The target is a PAS domain-containing protein from Phenylobacterium.

Target sequence: MNQAAPFAVDGPLAPPLARLLAYWEGLKRGQAEIPFWDDLSEVKIEASGAETFILDVFSQPERFRFNDLEVAPPAVERDQLLGLFLDDVVLPEVFALLRAQASAATELMRPTLYRAGGLQRLLLPAWGEGQVRMLVGGLARG

Starting minibinder sequence: QPSPSEEARQEFIRLFLRIMQKFEERREYLDPDTRAAGDRDELETAAFFEEMMEELDRLEREEQ

Here is the predicted structure of the unmutated complex.
Amino acid sequence: MNQAAPFAVDGPLAPPLARLLAYWEGLKRGQAEIPFWDDLSEVKIEASGAETFILDVFSQPERFRFNDLEVAPPAVERDQLLGLFLDDVVLPEVFALLRAQASAATELMRPTLYRAGGLQRLLLPAWGEGQVRMLVGGLARG
Amino acid sequence: QPSPSEEARQEFIRLFLRIMQKFEERREYLDPDTRAAGDRDELETAAFFEEMMEELDRLEREEQ
């Protein structure tokens, strides 16, 4: 029975996202809720096989900025999004509700999942300097 | 005492209100001419959370 919790990671994940989540889970130190951003490996993230991206997290006010982008969104070249804040740009459909999902992951300090049609989008928070500092994103398209 | 289902609803609402508060805090830094993206995010987020609440309501009716 699924609970109707927003962005809850429930139900089966596409295999690349399951690999990405397992990698993220394995990085946690001791009792930490989330890994440190310094422990993330770009090579390991790419090895998941997911279409990936990275968001920088800012506070006061909360904002998210594309830091890295291995996704090739339809009708938009990936270089066009790098360095842009989510609240400054009209995003392609694969990134619908991304700012809300990012805000939820940051607030709750746990993995989040967005599903729409055949799309699954996973966001995974990482700690740095006393706050959520980065979010690792993964897409799988059905 | 709140039931587990009622606790889930309260957590849902709390999260929604926190997200909207953070969006509003950002929106207050914007000139009036640049606020449209923030308005879209607020509308889309509210619609998504409403849809999720309707799904929760449906699931609870099916458990009766």
């Amino acid at each position: 029975m699924n609970q109707a919790a927003p962005f809850a990671v429930d139900g089966p994940l596409a295999p690349p996202l399951a690999r990405l989540l397992a990698y993220w889970e394995g990085l946690k130190r001791g009792q930490a809720e989330i890994p440190f951003w310094d422990d993330l490996s770009e090579v390991k993230i790419e090895a998941s096989g997911a279409e990936t991206f990275i968001l920088d997290v800012f506070s006061q006010p909360e904002r998210f900025r594309f830091n890295d982008l291995e996704v090739a969104p339809p009708a938009v070249e990936r270089d066009q999004l790098l360095g842009l804040f989510l609240d400054d740009v009209v995003l392609p459909e694969v990134f619908a509700l991304l700012r809300a999902q990012a805000s939820a992951a940051t607030e709750l300090m746990r993995p989040t999942l967005y599903r729409a049609g055949g799309l699954q989008r996973l966001l995974l928070p990482a700690w740095g300097e006393g706050q959520v500092r980065m979010l690792v994103g993964g897409l799988a398209r059905g | 005492q709140p039931s587990p289902s009622e606790e889930a609803r309260q957590e849902f609402i709390r999260l929604f209100l926190r997200i909207m508060q953070k969006f509003e805090e950002r929106r207050e830094y914007l000139d009036p001419d640049t606020r449209a993206a923030g308005d879209r995010d607020e509308l889309e987020t509210a619609a998504f959370f409403e849809e999720m609440m309707e799904e929760l309501d449906r699931l609870e009716r099916e458990e009766q």

All structures here are modeled, so read every effect on binding as a prediction rather than a measurement.

## Candidate 1

Problem: On binder helix 1, Lys22 forms salt bridges with target Glu62 and Glu107 and hydrogen-bonds to Ser103, while Tyr29 rests on target Pro61. How is binding affected by K22Y and Y29R?

Solution: Very negatively, by prediction. No reliable bound pose emerges. Removing a positive charge from between two glutamates is a plausible cause, though Y29R may contribute.

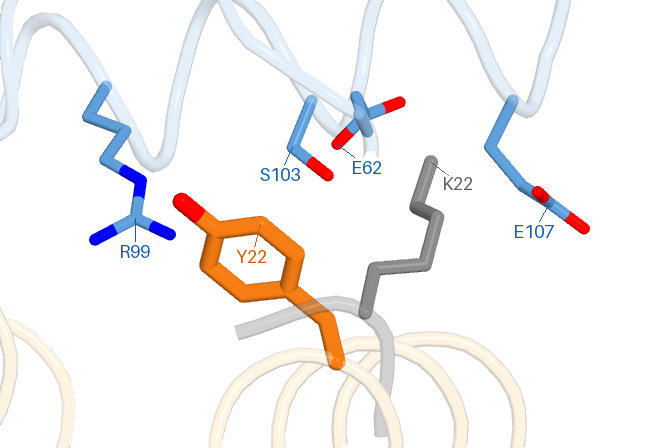
K22Y (old side chain gray, new orange) is laid onto the earlier pose near target Glu62, Ser103 and Glu107 (blue). Here and below, any dashes link polar atoms that lie close in one sampled model; a bond that most other predictions lack is treated as absent in the text.

## Candidate 2

Problem: Binder Phe12 contacts target Pro6. On binder helix 2, Asp41 pairs with target Arg99, Met52 grazes target Ala4 and Ala5, and Leu59 has no lasting contact. Would dropping the candidate with F12T, D41E, M52A and L59E mean missing a better binder?

Solution: Yes, keep it; it is predicted to bind better, and all four substitutions carry forward. Thr12 and Ala52 both meet target Pro6, Glu41 retains the salt bridge, and Glu59 brushes the target's N-terminus. Binder Arg26 gains a bridge to target Asp88. Smaller side chains may accommodate Pro6 better, but no substitution is tested alone.

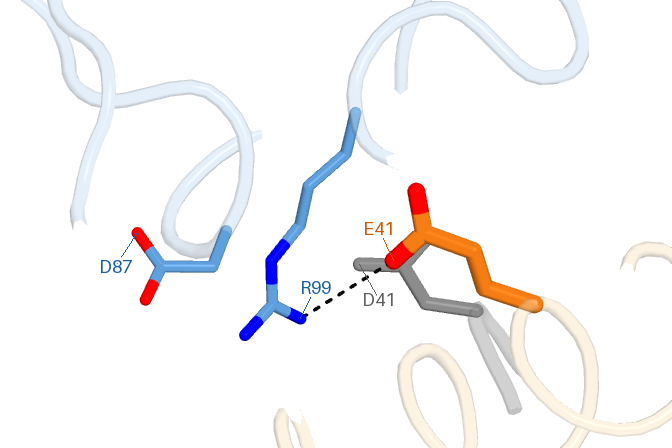
D41E is shown with target Asp87 and Arg99.

## Candidate 3

Problem: Binder Arg26, on helix 1, lies against target Pro61 and Arg63 and bridges to Asp87 and Asp88. Binder Glu41 pairs with target Arg99. What happens to binding with R26F and E41L?

Solution: Predicted binding gets much weaker. The pose changes, and neither new residue holds a contact. Hydrophobic side chains cannot replace the salt bridges that probably help position both helices.

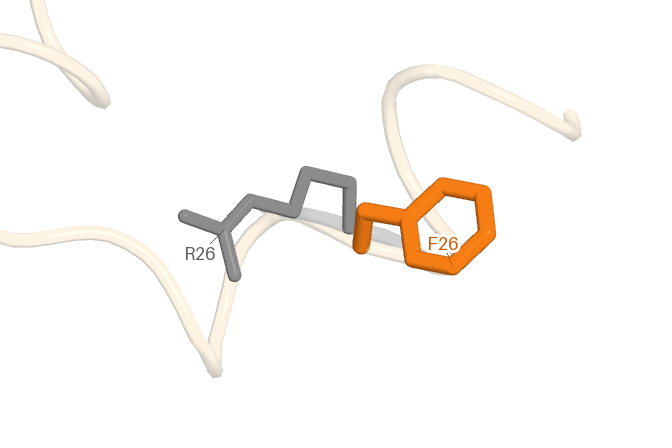
R26F is shown with the old binder laid onto the new pose, with no target residue close enough to draw.

## Candidate 4

Problem: Binder Leu15, on helix 1, fits against target Ala104, Glu107 and Leu108, while binder Arg26 pairs with target Asp87 and Asp88. Is the L15M, R26H variant a poorer binder than the best design so far?

Solution: Yes, it is predicted to be poorer. Met15 keeps target Ala104 but trades the other contacts for Pro6 and Phe7. His26 hydrogen-bonds to target Asp87 and Arg99, yet mostly neutral histidine is probably a weak substitute for a full charge.

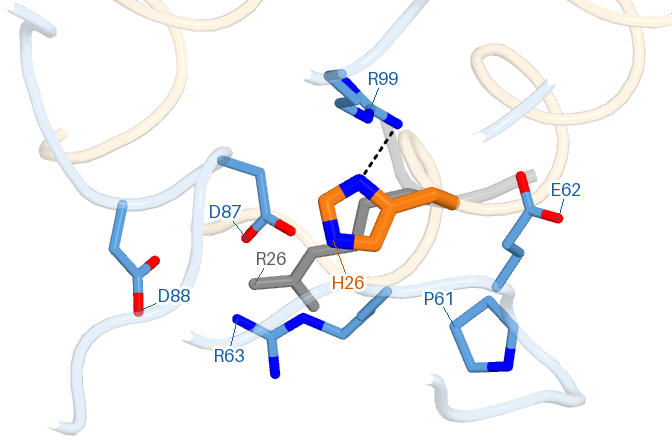
R26H is shown with target Pro61, Arg63, Asp87, Asp88 and Arg99.

## Candidate 5

Problem: On binder helix 2, Thr34 skims target Asp87, and Phe48 nestles against target Pro6, Phe7, Leu97 and Tyr114. Are T34K and F48I expected to increase affinity?

Solution: No; a decrease is expected. Lys34 bridges to target Asp88, but binder Arg26 loses its own bridge there. Ile48 keeps only target Pro6 and Leu97, so its β-branched shape may suit this hydrophobic patch poorly.

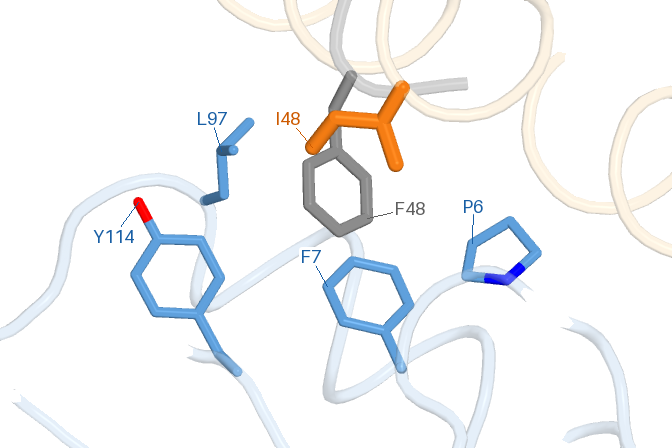
F48I is shown with target Pro6, Phe7, Leu97 and Tyr114.

## Candidate 6

Problem: Binder Ile19 contacts target Ser103 and Ala104, and binder Arg26 pairs with target Asp87 and Asp88. Binder Glu25 and Glu59 graze target Pro61 and the N-terminus, respectively. Should I expect I19M, E25D, R26K and E59Q to leave binding intact, or change it?

Solution: Expect a large change for the worse. Met19 adds target Ala100, which binder Phe23 and Thr45 lose, while Asp25 and Gln59 touch little or nothing. Lys26 bridges only to target Asp87 and sits near positive Arg99. Charge alone may not replace arginine's broad guanidinium group, though Met19 could also be crowding its neighbors.

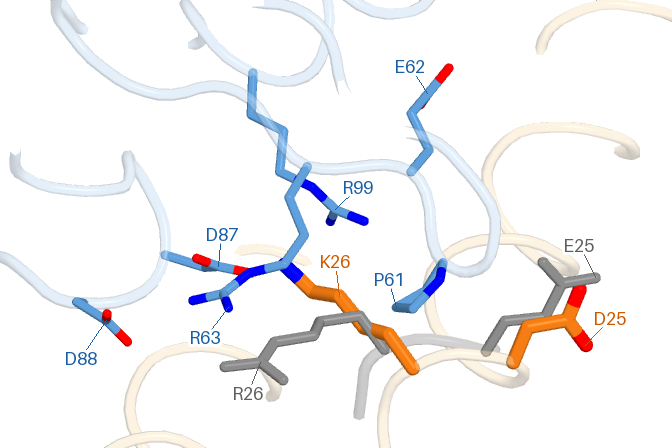
R26K and E25D are shown with target Pro61, Asp87, Asp88 and Arg99.

## Candidate 7

Problem: Binder Arg18 pairs with target Glu107, binder Arg26 with target Asp87 and Asp88, and binder Glu41 with target Arg99. Binder Glu25 skims target Pro61. How is binding affected by R18N, E25W, R26M and E41T?

Solution: The predicted effect is strongly negative. Asn18, Met26 and Thr41 still reach target Glu107, Asp87 and Arg99, respectively, but without salt bridges. Trp25 settles on target Gln60 and Pro61, apparently too little compensation for the lost charge pairs.

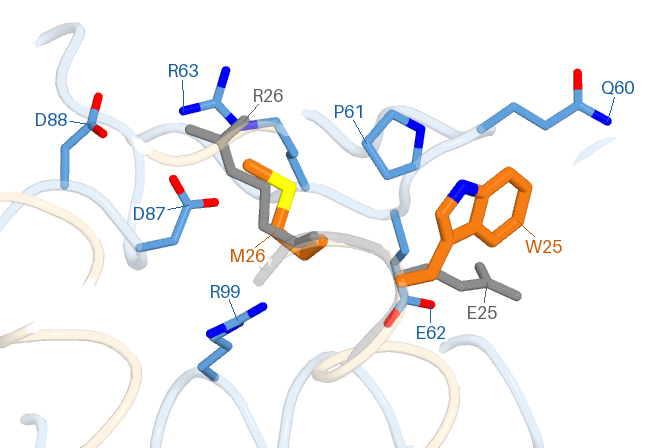
R26M and E25W are shown with target Gln60, Pro61, Asp87 and Asp88.

## Candidate 8

Problem: Pro32, in the binder's loop, has no lasting contact, while binder Phe48 meets target Pro6, Phe7, Leu97 and Tyr114. I'm tempted to drop the P32G, F48L candidate. Would I miss a better binder?

Solution: Yes; predicted binding improves, and both substitutions stay. Gly32 remains off the target, and Leu48 touches only target Pro6 and Phe7. Binder Ile19, Leu30 and Thr34 gain contacts with target Ala100, Asp87 and Val89, respectively, although salt bridges to target Glu62 and Asp88 disappear. A more flexible loop or a smaller residue 48 may let the helices settle differently.

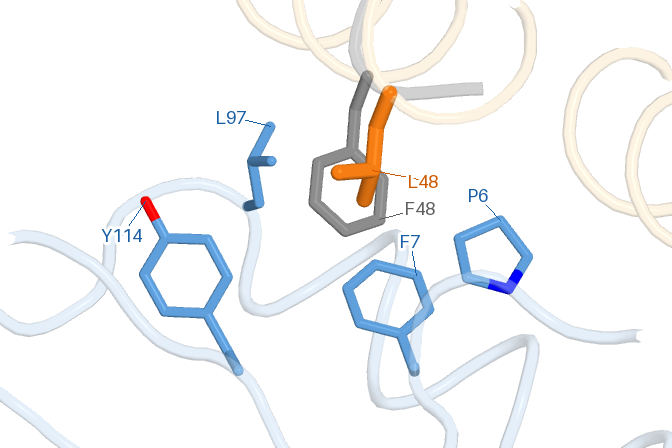
F48L is shown with target Pro6, Phe7, Leu97 and Tyr114.

## Candidate 9

Problem: Binder Thr12 and Leu56 lightly touch the target's N-terminal stretch, binder Glu59 hydrogen-bonds to target Asn2, and binder Ala36 makes no steady contact. What happens if we go with T12F, A36P, L56V and E59A?

Solution: Predicted binding weakens sharply, with no dependable pose. Proline lacks a backbone amide hydrogen and may distort helix 2, though the other substitutions could share responsibility.

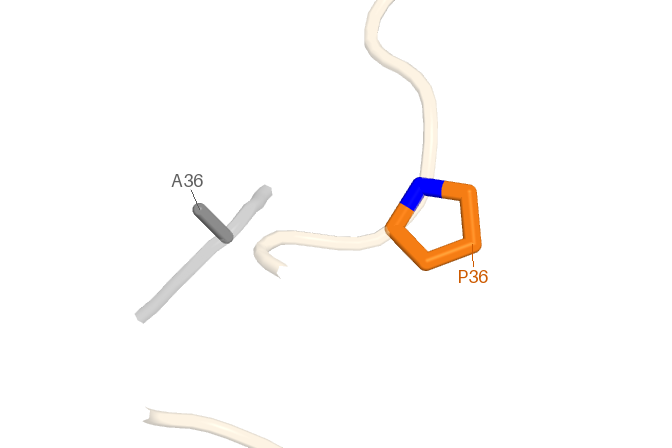
A36P is laid onto the earlier pose, with no target residue near enough to draw.

## Candidate 10

Problem: Binder Pro4 grazes target Met1, binder Leu30 contacts target Asp87, and binder Phe49 rests on target Pro6. Binder Glu41 now touches target Leu97, bridges to Arg99 and hydrogen-bonds to the backbone of Arg99 and Ala100. Is the P4A, L30T, E41D, F49Y variant a poorer binder than the best design so far?

Solution: Yes, its predicted binding is poorer. Ala4, Thr30 and Tyr49 hold no contacts. Asp41 retains the salt bridge but loses the backbone hydrogen bonds, probably because it is one carbon shorter.

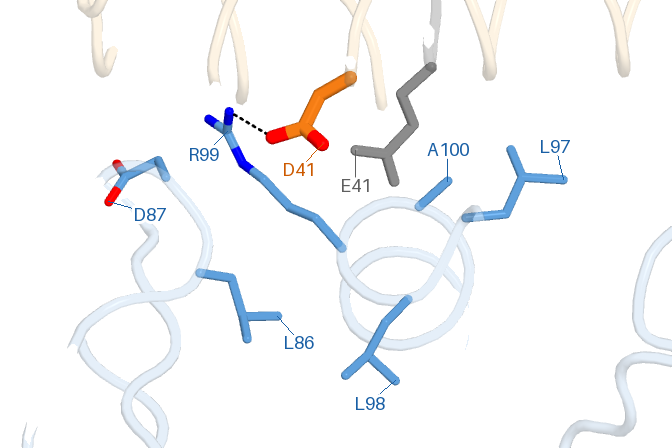
E41D is shown with target Leu97, Arg99 and Ala100.

## Candidate 11

Problem: Binder Phe23 and Glu41 both engage target Arg99 and Ala100, while binder Asp33 and Glu63 just brush target Val90 and Met1, respectively. Are F23S, D33E, E41D and E63D expected to increase affinity?

Solution: No; a large decrease is expected, and no convincing pose forms. Losing the aromatic ring while shortening the acid plausibly loosens two holds on the same target helix.

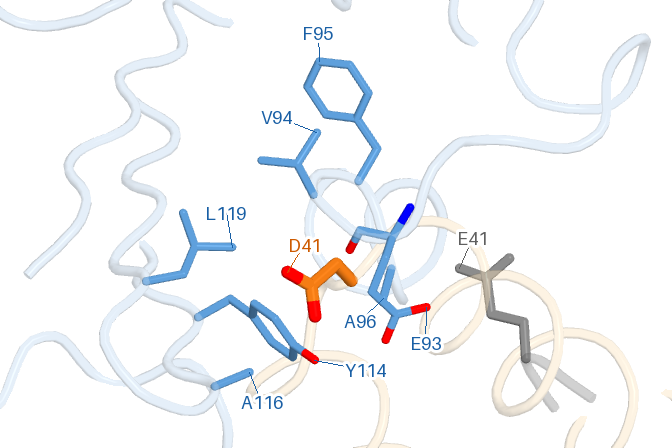
E41D is laid onto the earlier pose near target Glu93, Val94, Phe95 and Ala96.

## Candidate 12

Problem: Binder Thr12 skims target Ala4, Ala5 and Pro6, and binder Phe49 lies against that proline. Should I expect T12A and F49I to leave binding intact, or change it?

Solution: Expect much worse binding; the model yields no trustworthy pose. Proline stacks well on aromatic rings, so F49I is a reasonable suspect, although T12A cannot be excluded.

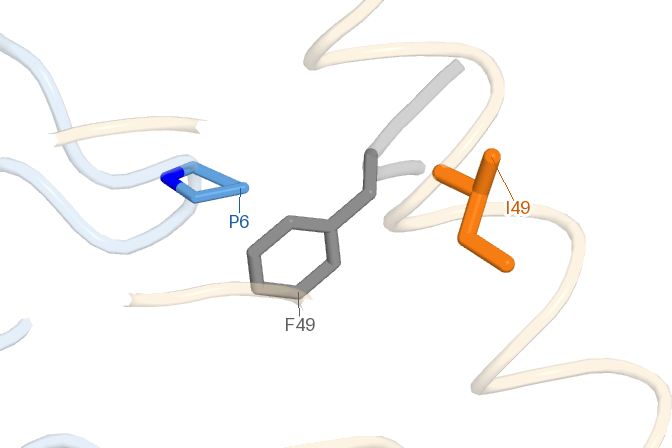
F49I is laid onto the earlier pose beside target Pro6.

## Candidate 13

Problem: Binder Tyr29, Ala46 and Glu51 currently have no steady contacts, and binder Leu56 grazes target Asn2. How is binding affected by Y29F, A46R, E51R and L56F?

Solution: Positively, by prediction, and all four carry forward. Only Phe56 engages the target, covering Ala4 and Ala5. This added nonpolar contact may explain the gain, but the others could act through helix stability or overall charge.

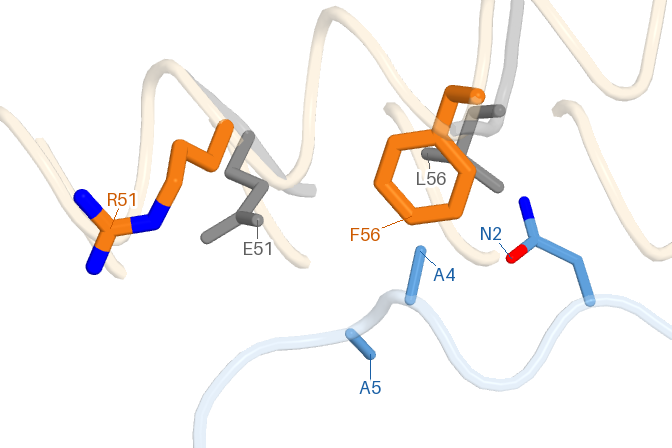
L56F and E51R are shown with target Asn2, Ala4 and Ala5.

## Candidate 14

Problem: Binder Ser5 makes no steady contact, binder Phe23 and Glu41 engage target Arg99 and Ala100, and binder Glu44 touches target Leu97. Would dropping the S5E, F23L, E41H, E44R candidate mean missing a better binder?

Solution: No, it is predicted to bind about the same and is set aside. Glu5 brushes target Gln3, and Leu23 keeps only Arg99. His41 loses the salt bridge but retains a hydrogen bond to the target's Ala100 backbone. A new bridge from Arg44 to target Glu93 may offset the losses.

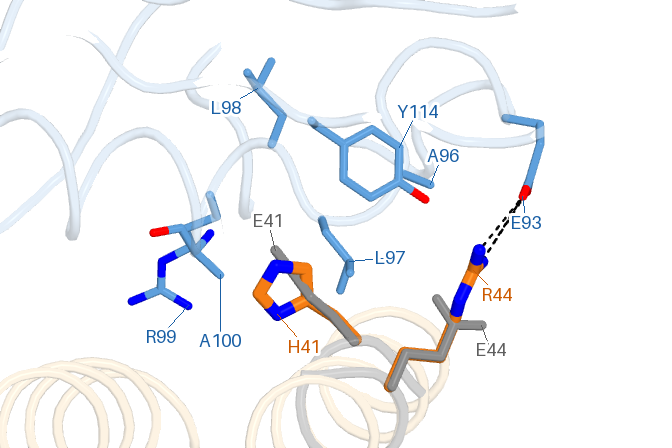
E41H and E44R are shown with target Glu93, Leu97, Arg99 and Ala100.

## Candidate 15

Problem: Binder Ile19 contacts target Ala100, binder Thr34 target Asp88 and Val89, and binder Leu48 target Pro6 and Phe7. Binder Gly38 skims target Arg99. What happens with I19V, T34A, G38N and L48M?

Solution: Predicted binding is roughly unchanged, so the best design so far stands. Val19 shifts to target Ser103, Ala34 shifts to target Asp87, and Asn38 adds little. Met48 preserves both contacts, suggesting that its flexible chain can stand in for leucine.

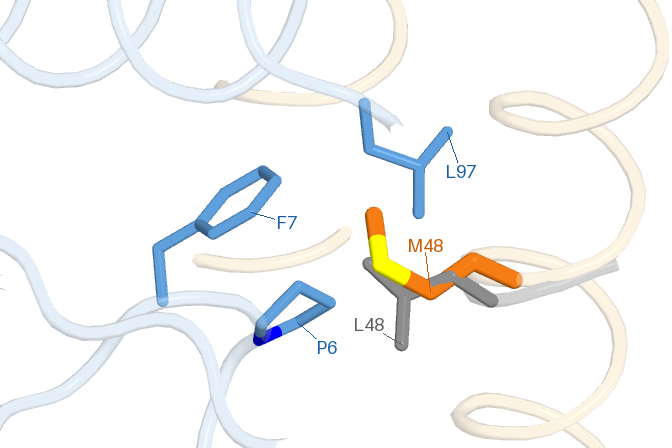
L48M is shown with target Pro6, Phe7 and Leu97.

## Candidate 16

Problem: Binder Thr45 sits against target Ala100, and binder Leu48 against target Pro6 and Phe7. Is the T45K, L48I variant a poorer binder than the best design so far?

Solution: Yes, far poorer by prediction, with no credible pose. A long, charged lysine may not fit against Ala100, and isoleucine at 48 again accompanies a decline.

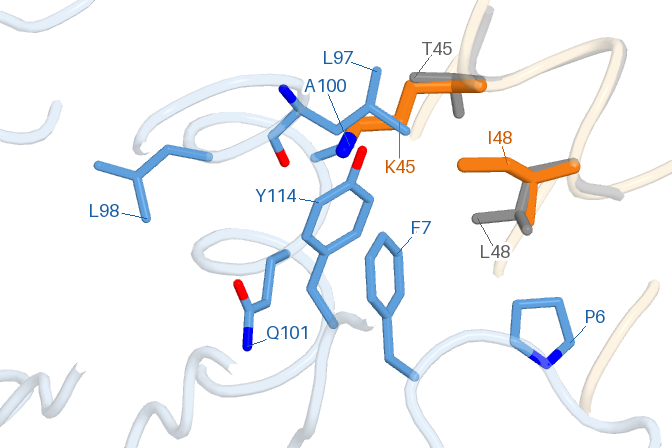
L48I and T45K are laid onto the earlier pose near target Pro6, Phe7, Leu97 and Ala100.

## Candidate 17

Problem: Binder Gly38 skims target Arg99, and binder Glu55 rests on target Ala4. Are G38N and E55G expected to increase affinity?

Solution: No; essentially no change is expected, and neither is kept. Asn38 hydrogen-bonds to target Arg99 while binder Glu41 loses its bridge there, perhaps an even trade. Gly55 only brushes target Gln3.

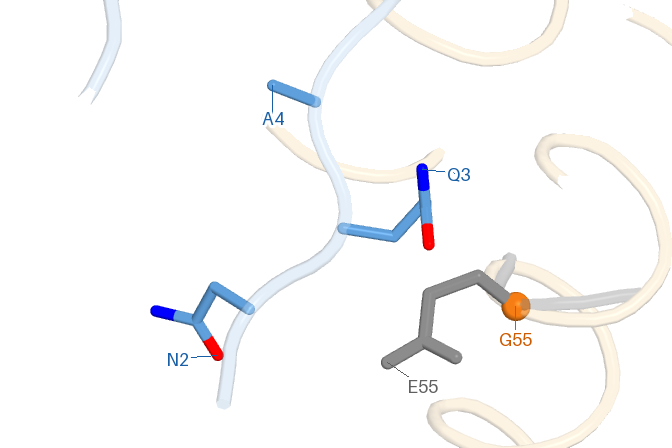
E55G is shown with target Asn2, Gln3 and Ala4.

## What the target wants

Candidate 13 is the best overall, with a confidently modeled interface and far better predicted binding than the start. It carries F12T, Y29F, P32G, D41E, A46R, F48L, E51R, M52A, L56F and L59E.

Final sequence: QPSPSEEARQETIRLFLRIMQKFEERREFLDGDTRAAGDREELETRALFERAMEEFDREEREEQ

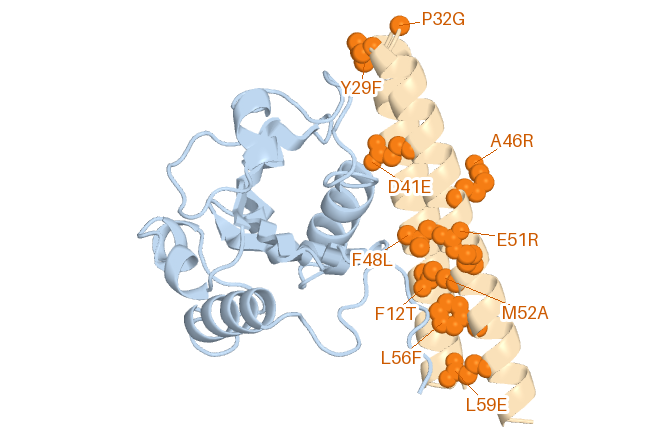
The final complex shows the target in pale blue, the binder in pale orange and the changed side chains as orange spheres.

Because substitutions come in groups, preferences at single positions are inferences. On binder helix 1, the predictions favor positive charges: Arg18 for target Glu107, Lys22 for target Glu62, and especially Arg26 for target Asp87. Hydrophobic binder residues 15, 19 and 23 cover the target helix from Arg99 to Leu108. On binder helix 2, they favor Glu41, which reaches both target Arg99 and the nearby backbone, although histidine is tolerated alongside Arg44.

Around target Pro6 and Phe7, the predictions favor leucine or methionine at binder position 48, phenylalanine at 49, and compact Thr12 and Ala52. Binder Phe56 extends this coverage to target Ala4 and Ala5.

They argue against replacing binder Arg26, stripping charges from the salt bridges, shortening Glu41, putting isoleucine at 48 or 49, enlarging Thr45 to lysine, or placing proline in helix 2.